An arginine stands out among the glutamates in the loops of this site on the Knr4/Smi1-like domain-containing protein from Planctomycetia, beside a helical stretch bearing leucines and a tyrosine. The binder is a 124-residue nanobody (VHH). Every structure and outcome described here is computed, and none rests on measurement.

The target sequence is: MADIDSLIQQLDQSGKDVFWQGKASQESIEKLESLLGSRLPVSFKTFLAEYGGGGVVEEEVSGIEDDDPTLEHRGTVYGDTLLCREDYSLPENLVVIYLGADDVVWCLDVSQFDGDECPVVAFDVFSKSTKPLAPTFNDFLAEYLTLRISA

The starting nanobody sequence is: QVQLQESGGGLVQAGDSLRLSCAASGRTRLIYVMGWFRQAPGKEREFVAGINLLNGLTHYADFVKGRFTISRDNVKNTVYLQMNSLKPEDTAVYYCAARIRLGYGVNPEGYDYWGQGTQVTVSS

A model of the two together, with the target as the first chain:
């Protein structure tokens, strides 16, 4: 967490257009898990609790809007997951954390927990297969932030 | 979070064609569906056409009858409404609207961001 908070501070000071949803309550995060039918990794719940989702504008990580996990909106974890289930036949074991342009879909694979963490994968909307992106959400987030600070 | 700007309106004669553009800016990745609505004086705002920006599927109001075509340019974050065979009853202010929520809708209440509108006037 200390590395992530430092990287976020550096991104905020970088001059890039940055957006953070703002803190999500524990109640909302627990409700989100209930809606998804799966627990979320501790690293992602910590990110939601502190930042709520976001990042560089046009490249935002999905979150909880207005501390309401039930919103079925683009940019929310629940909304992006439901949209991908509807439009791309996303498997139920994948939770969307990034729904980008050009068919980019990055997910938590909640079927592959090791302790309190699960990997981040890229879902191929055409083949319906996945490939690994990072062993944990924090590994993914550190790389996400590092690349955008330097770019 | 999203700003929409229409352009391309004007005065034309019945039978003419006109192309409207709607440029989106800001947090454009939030947009799930783009739609065109229109409002004639004394009438309610009515759905004209919509496009799902993820999969490209389109929908048209019945009164369009194949005369209008909605299309997108995701690189420019712009949607277009090509209006052919225009009639005087097509005279209205045309609005671009963006929907960020799941599903598709023809009701204005289902759209979260709106442009300022562009006037289309079709003379007989």
């Amino acid at each position: 967490m200390a590395d992530i908070d430092s990287l976020i501070q550096q991104l905020d000071q970088s001059g890039k257009d940055v957006f953070w949803q703002g803190k999500a309550s524990q109640e909302s995060i627990e409700k989100l898990e209930s809606l998804l039918g799966s627990r979320l990794p501790v690293s992602f719940k910590t990110f939601l609790a502190e930042y709520g989702g976001g990042g560089v504008v046009e490249e935002e990580v999905s979150g909880i809007e207005d501390d309401d996990p039930t919103l079925e909106h683009r940019g929310t974890v629940y909304g992006d997951t439901l949209l991908c289930r509807e439009d791309y036949s996303l498997p139920e074991n994948l939770v969307v954390i990034y729904l980008g342009a050009d068919d980019v879909v990055w997910c938590l694979d909640v079927s592959q927990f090791d302790g309190d963490e699960c990997p981040v994968v890229a879902f191929d909307v055409f083949s319906k297969s996945t490939k690994p992106l990072a062993p944990t959400f924090n590994d993914f987030l550190a790389e996400y932030l590092t690349l955008r600070i330097s770019a | 979070q999203v700003q929409l700007q229409e352009s391309g309106g004007g005065l034309v004669q019945a039978g003419d064609s006109l192309r409207l553009s709607c440029a989106a800016s800001g947090r454009t990745r939030l947009i799930y569906v783009m739609g065109w609505f229109r409002q004639a004086p004394g009438k309610e705002r009515e759905f004209v056409a919509g496009i799902n920006l993820l999969n490209g599927l389109t929908h048209y109001a019945d009164f369009v009858k194949g005369r209008f075509t909605i299309s997108r340019d995701n690189v420019k974050n712009t949607v277009y409404l090509q209006m052919n065979s225009l009639k005087p009853e097509d005279t209205a202010v045309y609005y671009c609207a963006a929907r960020i929520r799941l599903g598709y809708g023809v009701n204005p209440e289902g759209y979260d961001y709106w442009g300022q509108g562009t006037q289309v006037t079709v003379s007989s």

Numbering runs sequentially along each chain, without an antibody scheme. Each variant is made from, and compared with, the template, meaning the best design so far.

## Arg27Lys

In the binder's CDR1, Arg27 lies against target Phe19, Val57 and Glu60 and forms a salt bridge with the last. All told, the Arg27Lys variant is predicted to bind much more weakly. No reliable pose emerges. Since lysine keeps the charge, arginine's reach or its flat guanidinium group probably matters too.

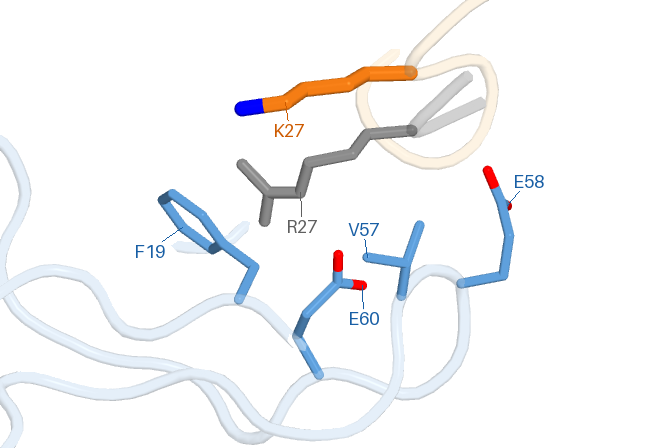
Arg27Lys near target Phe19, Val57, Glu58 and Glu60, with the old side chain gray, the new one orange and target residues blue. Here and below, any dashes link polar atoms that lie close in one sampled model; the description keeps to bonds found in a majority of the models.

## Leu102Thr

Leu102, in CDR3, shares a backbone hydrogen bond with target Glu72 and rests on Glu72, Leu82 and Leu83. With Leu102Thr, the binder is expected to bind less avidly. Its placement becomes uncertain, perhaps because the short, partly polar threonine cannot cover the two target leucines.

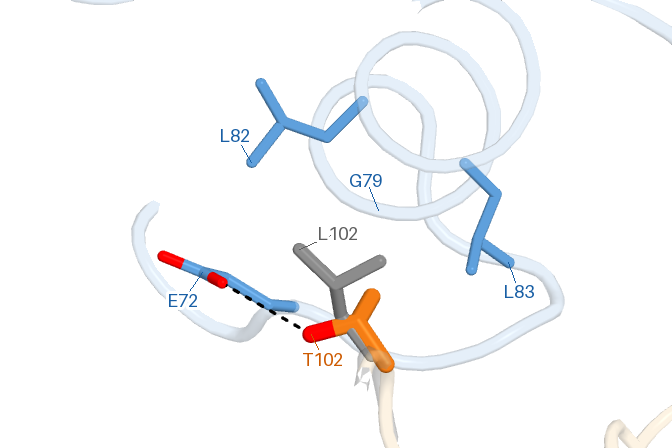
Leu102Thr beside target Glu72, Gly79, Leu82 and Leu83.

## Leu102Pro

Proline now replaces the same leucine, which meets both the target's Glu72 backbone and its helix. The computed verdict on Leu102Pro is detrimental, and no dependable pose is found. Proline is nonpolar, but it has little reach, lacks an amide hydrogen and may distort the backbone pairing.

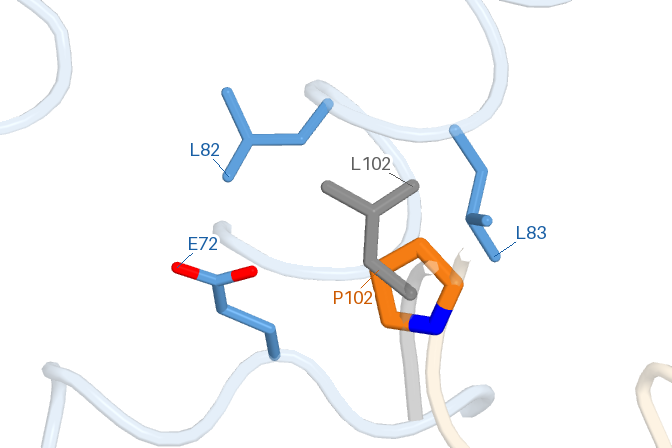
Leu102Pro with target Glu72, Leu82 and Leu83.

## Ile31Asp

Ile31 of CDR1 hydrogen-bonds through its backbone to target Arg74. In essence, Ile31Asp pushes predicted binding sharply downward, leaving the complex unresolved. Aspartate could make the same backbone bond, so that contact does not explain the loss. The isoleucine may support the loop's shape, or an acid may be unwelcome near this acidic surface.

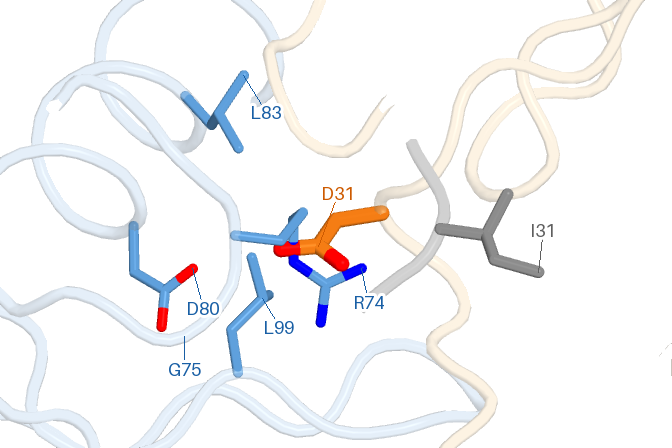
Ile31Asp, overlaid on the earlier pose, near target Arg74, Asp80, Leu83 and Leu99.

## Ile100Glu and Arg101Tyr

Two CDR3 residues change together. Ile100 leans on target His73 and pairs backbone to backbone with Arg74, while Arg101 only grazes Glu72 and His73. Taken as a whole, this variant is predicted to bind far more weakly. It has no trustworthy pose. Lost nonpolar packing and a more negative loop are both plausible causes, but neither edit can be singled out.

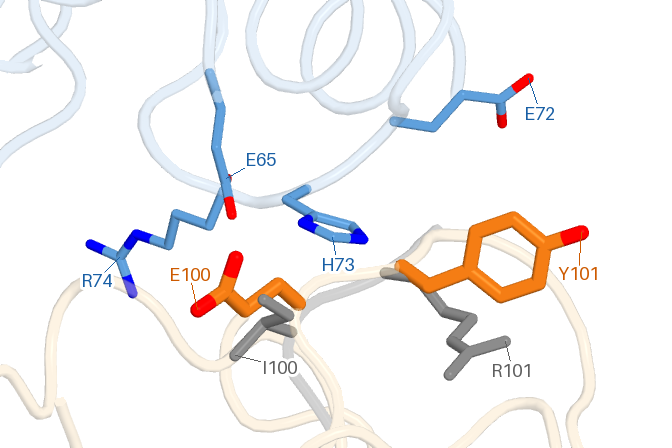
Ile100Glu and Arg101Tyr near target Glu65, Glu72, His73 and Arg74.

## Leu102Gln

Glutamine offers a polar side chain of similar size where Leu102 touches target Glu72, Leu82 and Leu83. With this edit, the modelled binder holds the target less well, and its orientation is unclear. Read with threonine and proline, the result suggests that the position needs both reach and hydrophobicity.

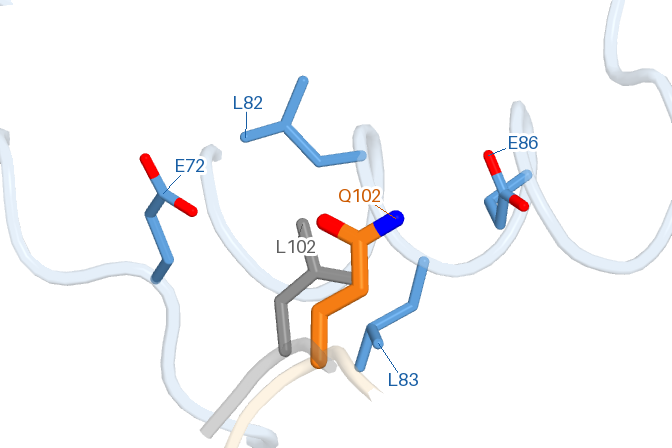
Leu102Gln beside target Glu72, Leu82, Leu83 and Glu86.

## Arg27Thr

This edit puts a small, neutral residue where Arg27 spans target Phe19, Val57 and Glu60. The prediction judges Arg27Thr strongly detrimental. No convincing pose remains, presumably because threonine supplies neither the salt bridge nor the long surface for packing.

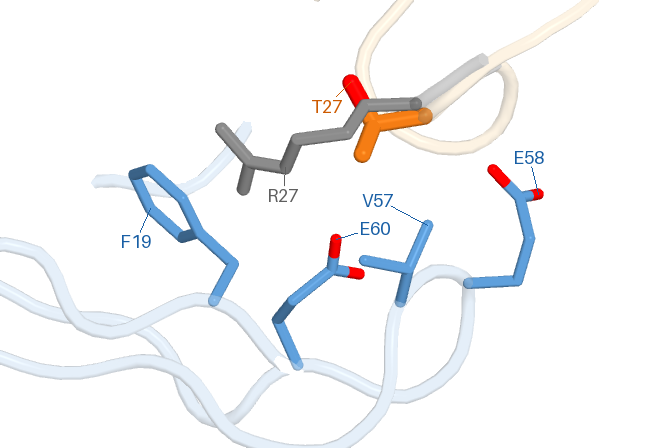
Arg27Thr, superposed on the earlier pose, with target Phe19, Val57, Glu58 and Glu60.

## Arg29Ser and Asn52Lys

Arg29 in CDR1 packs against target Glu58 and Glu60, forms a salt bridge with Glu60, and hydrogen-bonds to the backbones of both and of Leu99. Its own backbone bonds to target Arg74, bringing two positive charges close together. Asn52 in CDR2 scarcely reaches target Asp87. Together, Arg29Ser and Asn52Lys move predicted binding upward, and the variant becomes the template.

Ser29 keeps the Glu58 packing and the backbone bond to Arg74, bonds through its backbone to Glu58, and hydrogen-bonds to Glu60. Lys52 forms salt bridges with target Glu86 and Asp87. Elsewhere, Arg27 stops packing on Glu60 and Ile31 loses its bond to Arg74. Relieved repulsion, the new ion pairs or both could account for the gain.

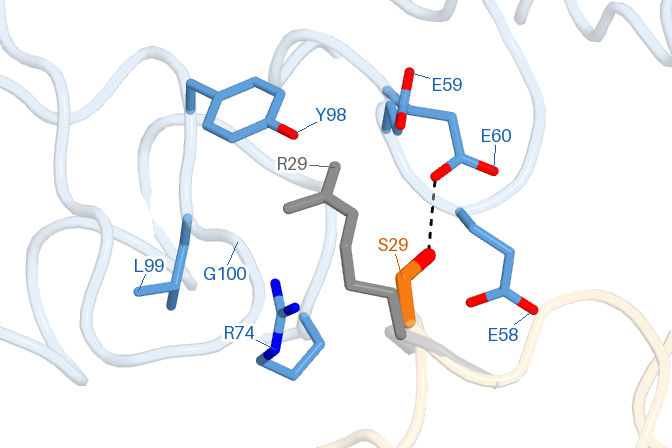
Arg29Ser among target Glu58, Glu60, Arg74 and Leu99.

## Arg27Ile

In the new template, Arg27 still rests on target Phe19 and pairs with Glu60. Overall, the Arg27Ile variant is computed to bind much more weakly, with no well-defined pose. Hydrophobicity alone seems no more adequate than lysine's charge alone, which suggests that arginine's combination of length, shape and charge is needed.

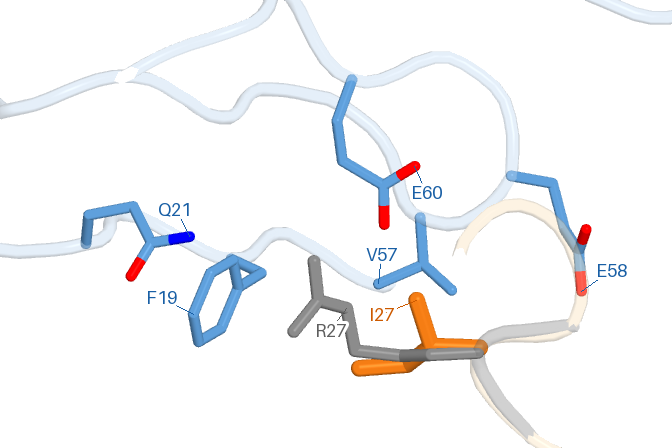
Arg27Ile, laid onto the earlier pose, near target Phe19, Gln21, Val57 and Glu60.

## Arg101Lys

Arg101 in CDR3 makes only glancing contact with target Glu72 and His73. With Arg101Lys, the binder is expected to bind about as before, and the template keeps arginine. Lysine brushes the same two residues, so the guanidinium group appears dispensable here.

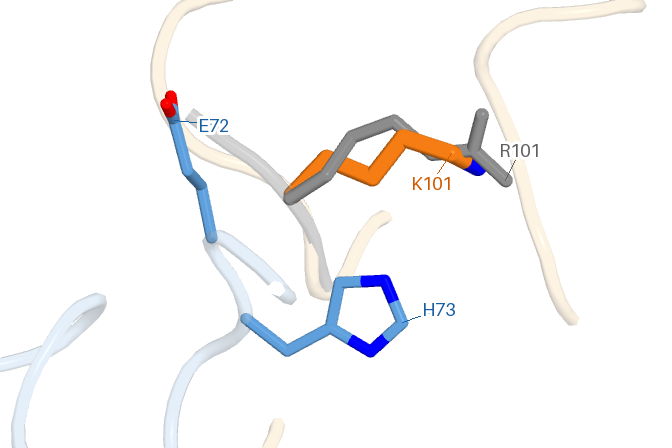
Arg101Lys beside target Glu72 and His73.

## Arg101Leu

Leucine removes the charge from this same position at the edge of target Glu72 and His73. The computed verdict is heavily detrimental, and the binder cannot be placed reliably. Such light contacts do not explain so large a loss. Because lysine is tolerated and the earlier tyrosine-containing variant is not, a long, positive side chain may help through general attraction to the acidic target.

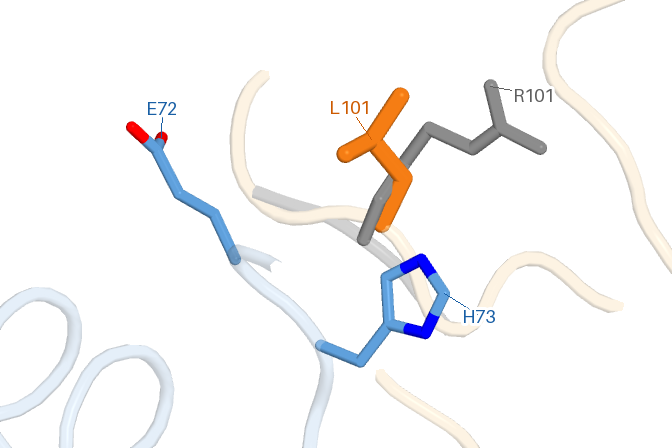
Arg101Leu next to target Glu72 and His73.

## Tyr32Pro

Tyr32 of CDR1 lies on target Leu83 and Asp87 and hydrogen-bonds to the aspartate. Put simply, Tyr32Pro drives predicted binding steeply down. No credible pose results. Proline removes both the aromatic ring and the hydroxyl, and it may also bend the end of the loop.

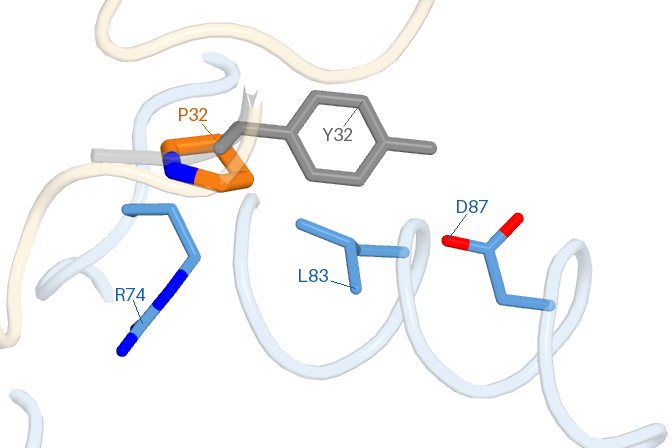
Tyr32Pro, overlaid on the earlier pose, with target Arg74, Leu83 and Asp87.

## Leu54Asp

Leu54 in CDR2 nestles against target Leu83 and Leu99, and its backbone hydrogen-bonds to Tyr88. On balance, the Leu54Asp variant is predicted to bind far more weakly. The pose is indeterminate. Burying a carboxylate against leucines, close to target Asp87, is likely to be costly.

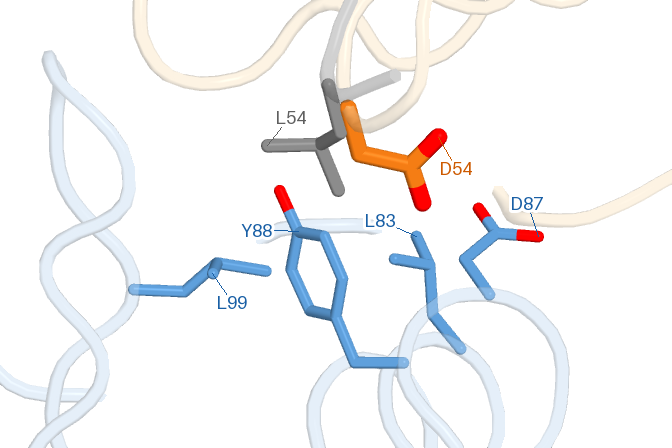
Leu54Asp, superposed on the earlier pose, among target Leu83, Asp87, Tyr88 and Leu99.

## Leu54Trp

Tryptophan enlarges the side chain that meets target Leu83 and Leu99 beside Tyr88. With Leu54Trp, the binder is expected to bind much less avidly, and it has no settled position. The indole is probably too bulky, so this patch appears to select for size as well as nonpolar character.

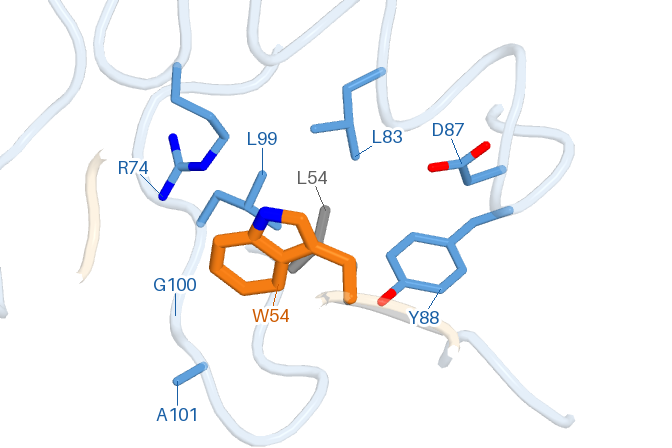
Leu54Trp near target Arg74, Leu83, Asp87, Tyr88 and Leu99.

## Leu30Trp

Leu30 in CDR1 has only marginal contact with target Arg74. In the prediction, Leu30Trp proves severely detrimental, yielding no reliable complex. The leucine has little contact to lose, so the rigid, broad ring may instead crowd the interface or disturb the loop.

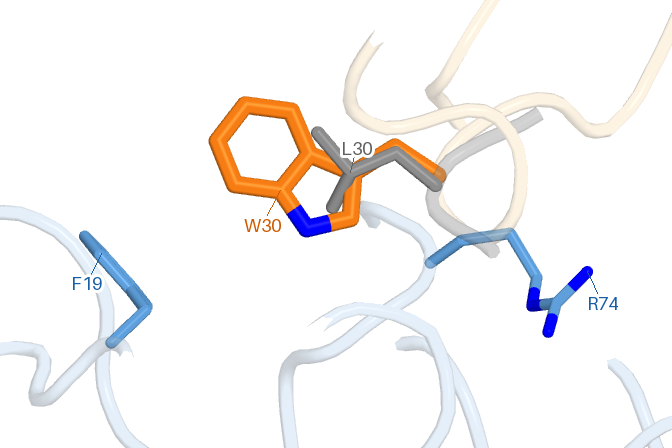
Leu30Trp with target Phe19 and Arg74.

## Leu30Arg

Arginine now takes the place of the leucine that skims target Arg74. In short, Leu30Arg pushes predicted binding strongly upward, and the edit enters the template. Arg30 forms a salt bridge with target Glu65. Ile31 regains its backbone bond to Arg74, while Ser29 loses its hydrogen bond to Glu60. A long, flexible cation can apparently reach an acid that neither leucine nor tryptophan could pair with.

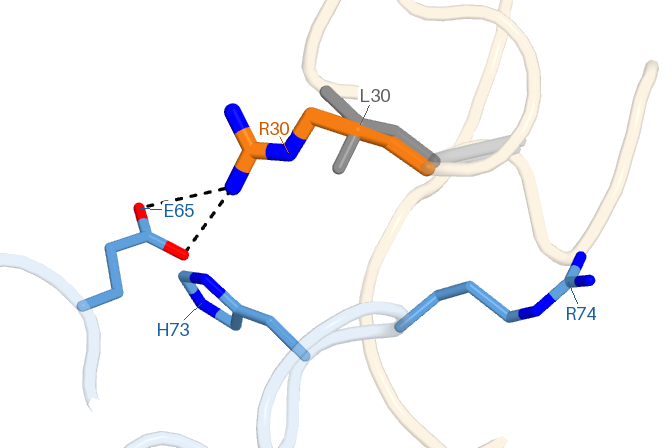
Leu30Arg near target Glu65, His73 and Arg74.

## Val33Ala

Val33, at the end of CDR1, makes no consistent contact with the target. All told, the Val33Ala variant is predicted to bind more strongly, and it is carried forward. Ala33 also stays clear of the target, but other contacts shift. Tyr32 gains packing on target Arg74, Leu54 on Leu83, and Leu102 on His73. Meanwhile, the backbone bonds from binder Thr28 to Glu58 and from Ile31 to Arg74 disappear, as does Tyr32's hydrogen bond to Asp87. The benefit is presumably indirect, with the smaller side chain letting the loops settle differently.

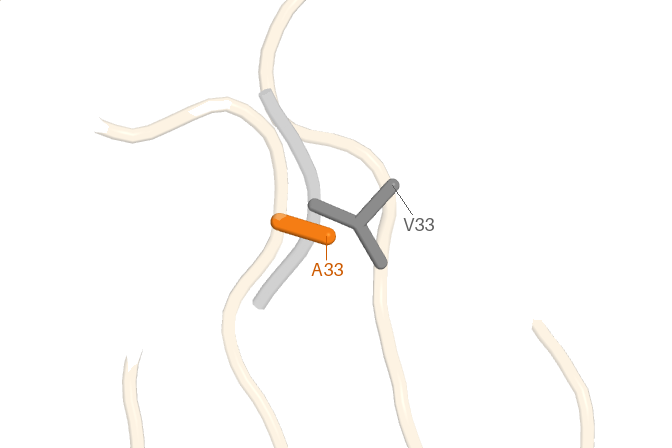
Val33Ala, with no target residue close enough to be drawn.

## What the target asks of a binder

The best design combines Arg29Ser, Leu30Arg, Val33Ala and Asn52Lys. Its predicted binding is far better than that of the start, and its interface is modelled with confidence.

The final sequence is: QVQLQESGGGLVQAGDSLRLSCAASGRTSRIYAMGWFRQAPGKEREFVAGIKLLNGLTHYADFVKGRFTISRDNVKNTVYLQMNSLKPEDTAVYYCAARIRLGYGVNPEGYDYWGQGTQVTVSS

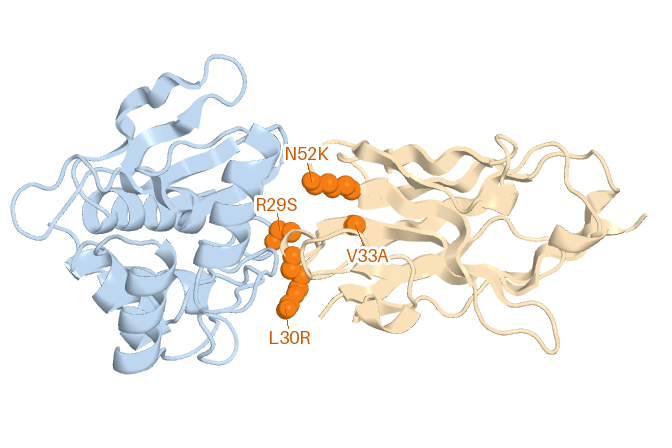
The final complex, with the target pale blue, the binder pale orange and side chains that differ from the start as orange spheres.

The predictions favor positive side chains directed at the target's acids: binder Arg27 at Glu60, Arg30 at Glu65 and Lys52 at Asp87. Arg27 also covers target Phe19 and Val57, and none of its tested replacements serves. Ser29 packs on target Glu58 and bonds to Arg74 without setting a like charge beside it, although its benefit is never separated from that of Lys52. Position 101 accepts either arginine or lysine.

For the nonpolar contacts, the predictions favor closely fitted side chains around target Leu83. Binder Tyr32 lies on it and on Arg74, Leu54 also reaches Asp87, Tyr88 and Leu99, and Leu102 also meets His73 and Gly79. Ile100 rests on His73, and the backbones at 100 and 102 pair with target Arg74 and Glu72. Away from direct contact, alanine is preferred to valine at 33.

The models disfavor aspartate at 31 or 54, tryptophan at 30 or 54, proline at 32 or 102, polar residues at 102, leucine at 101, and the pairing of Glu100 with Tyr101.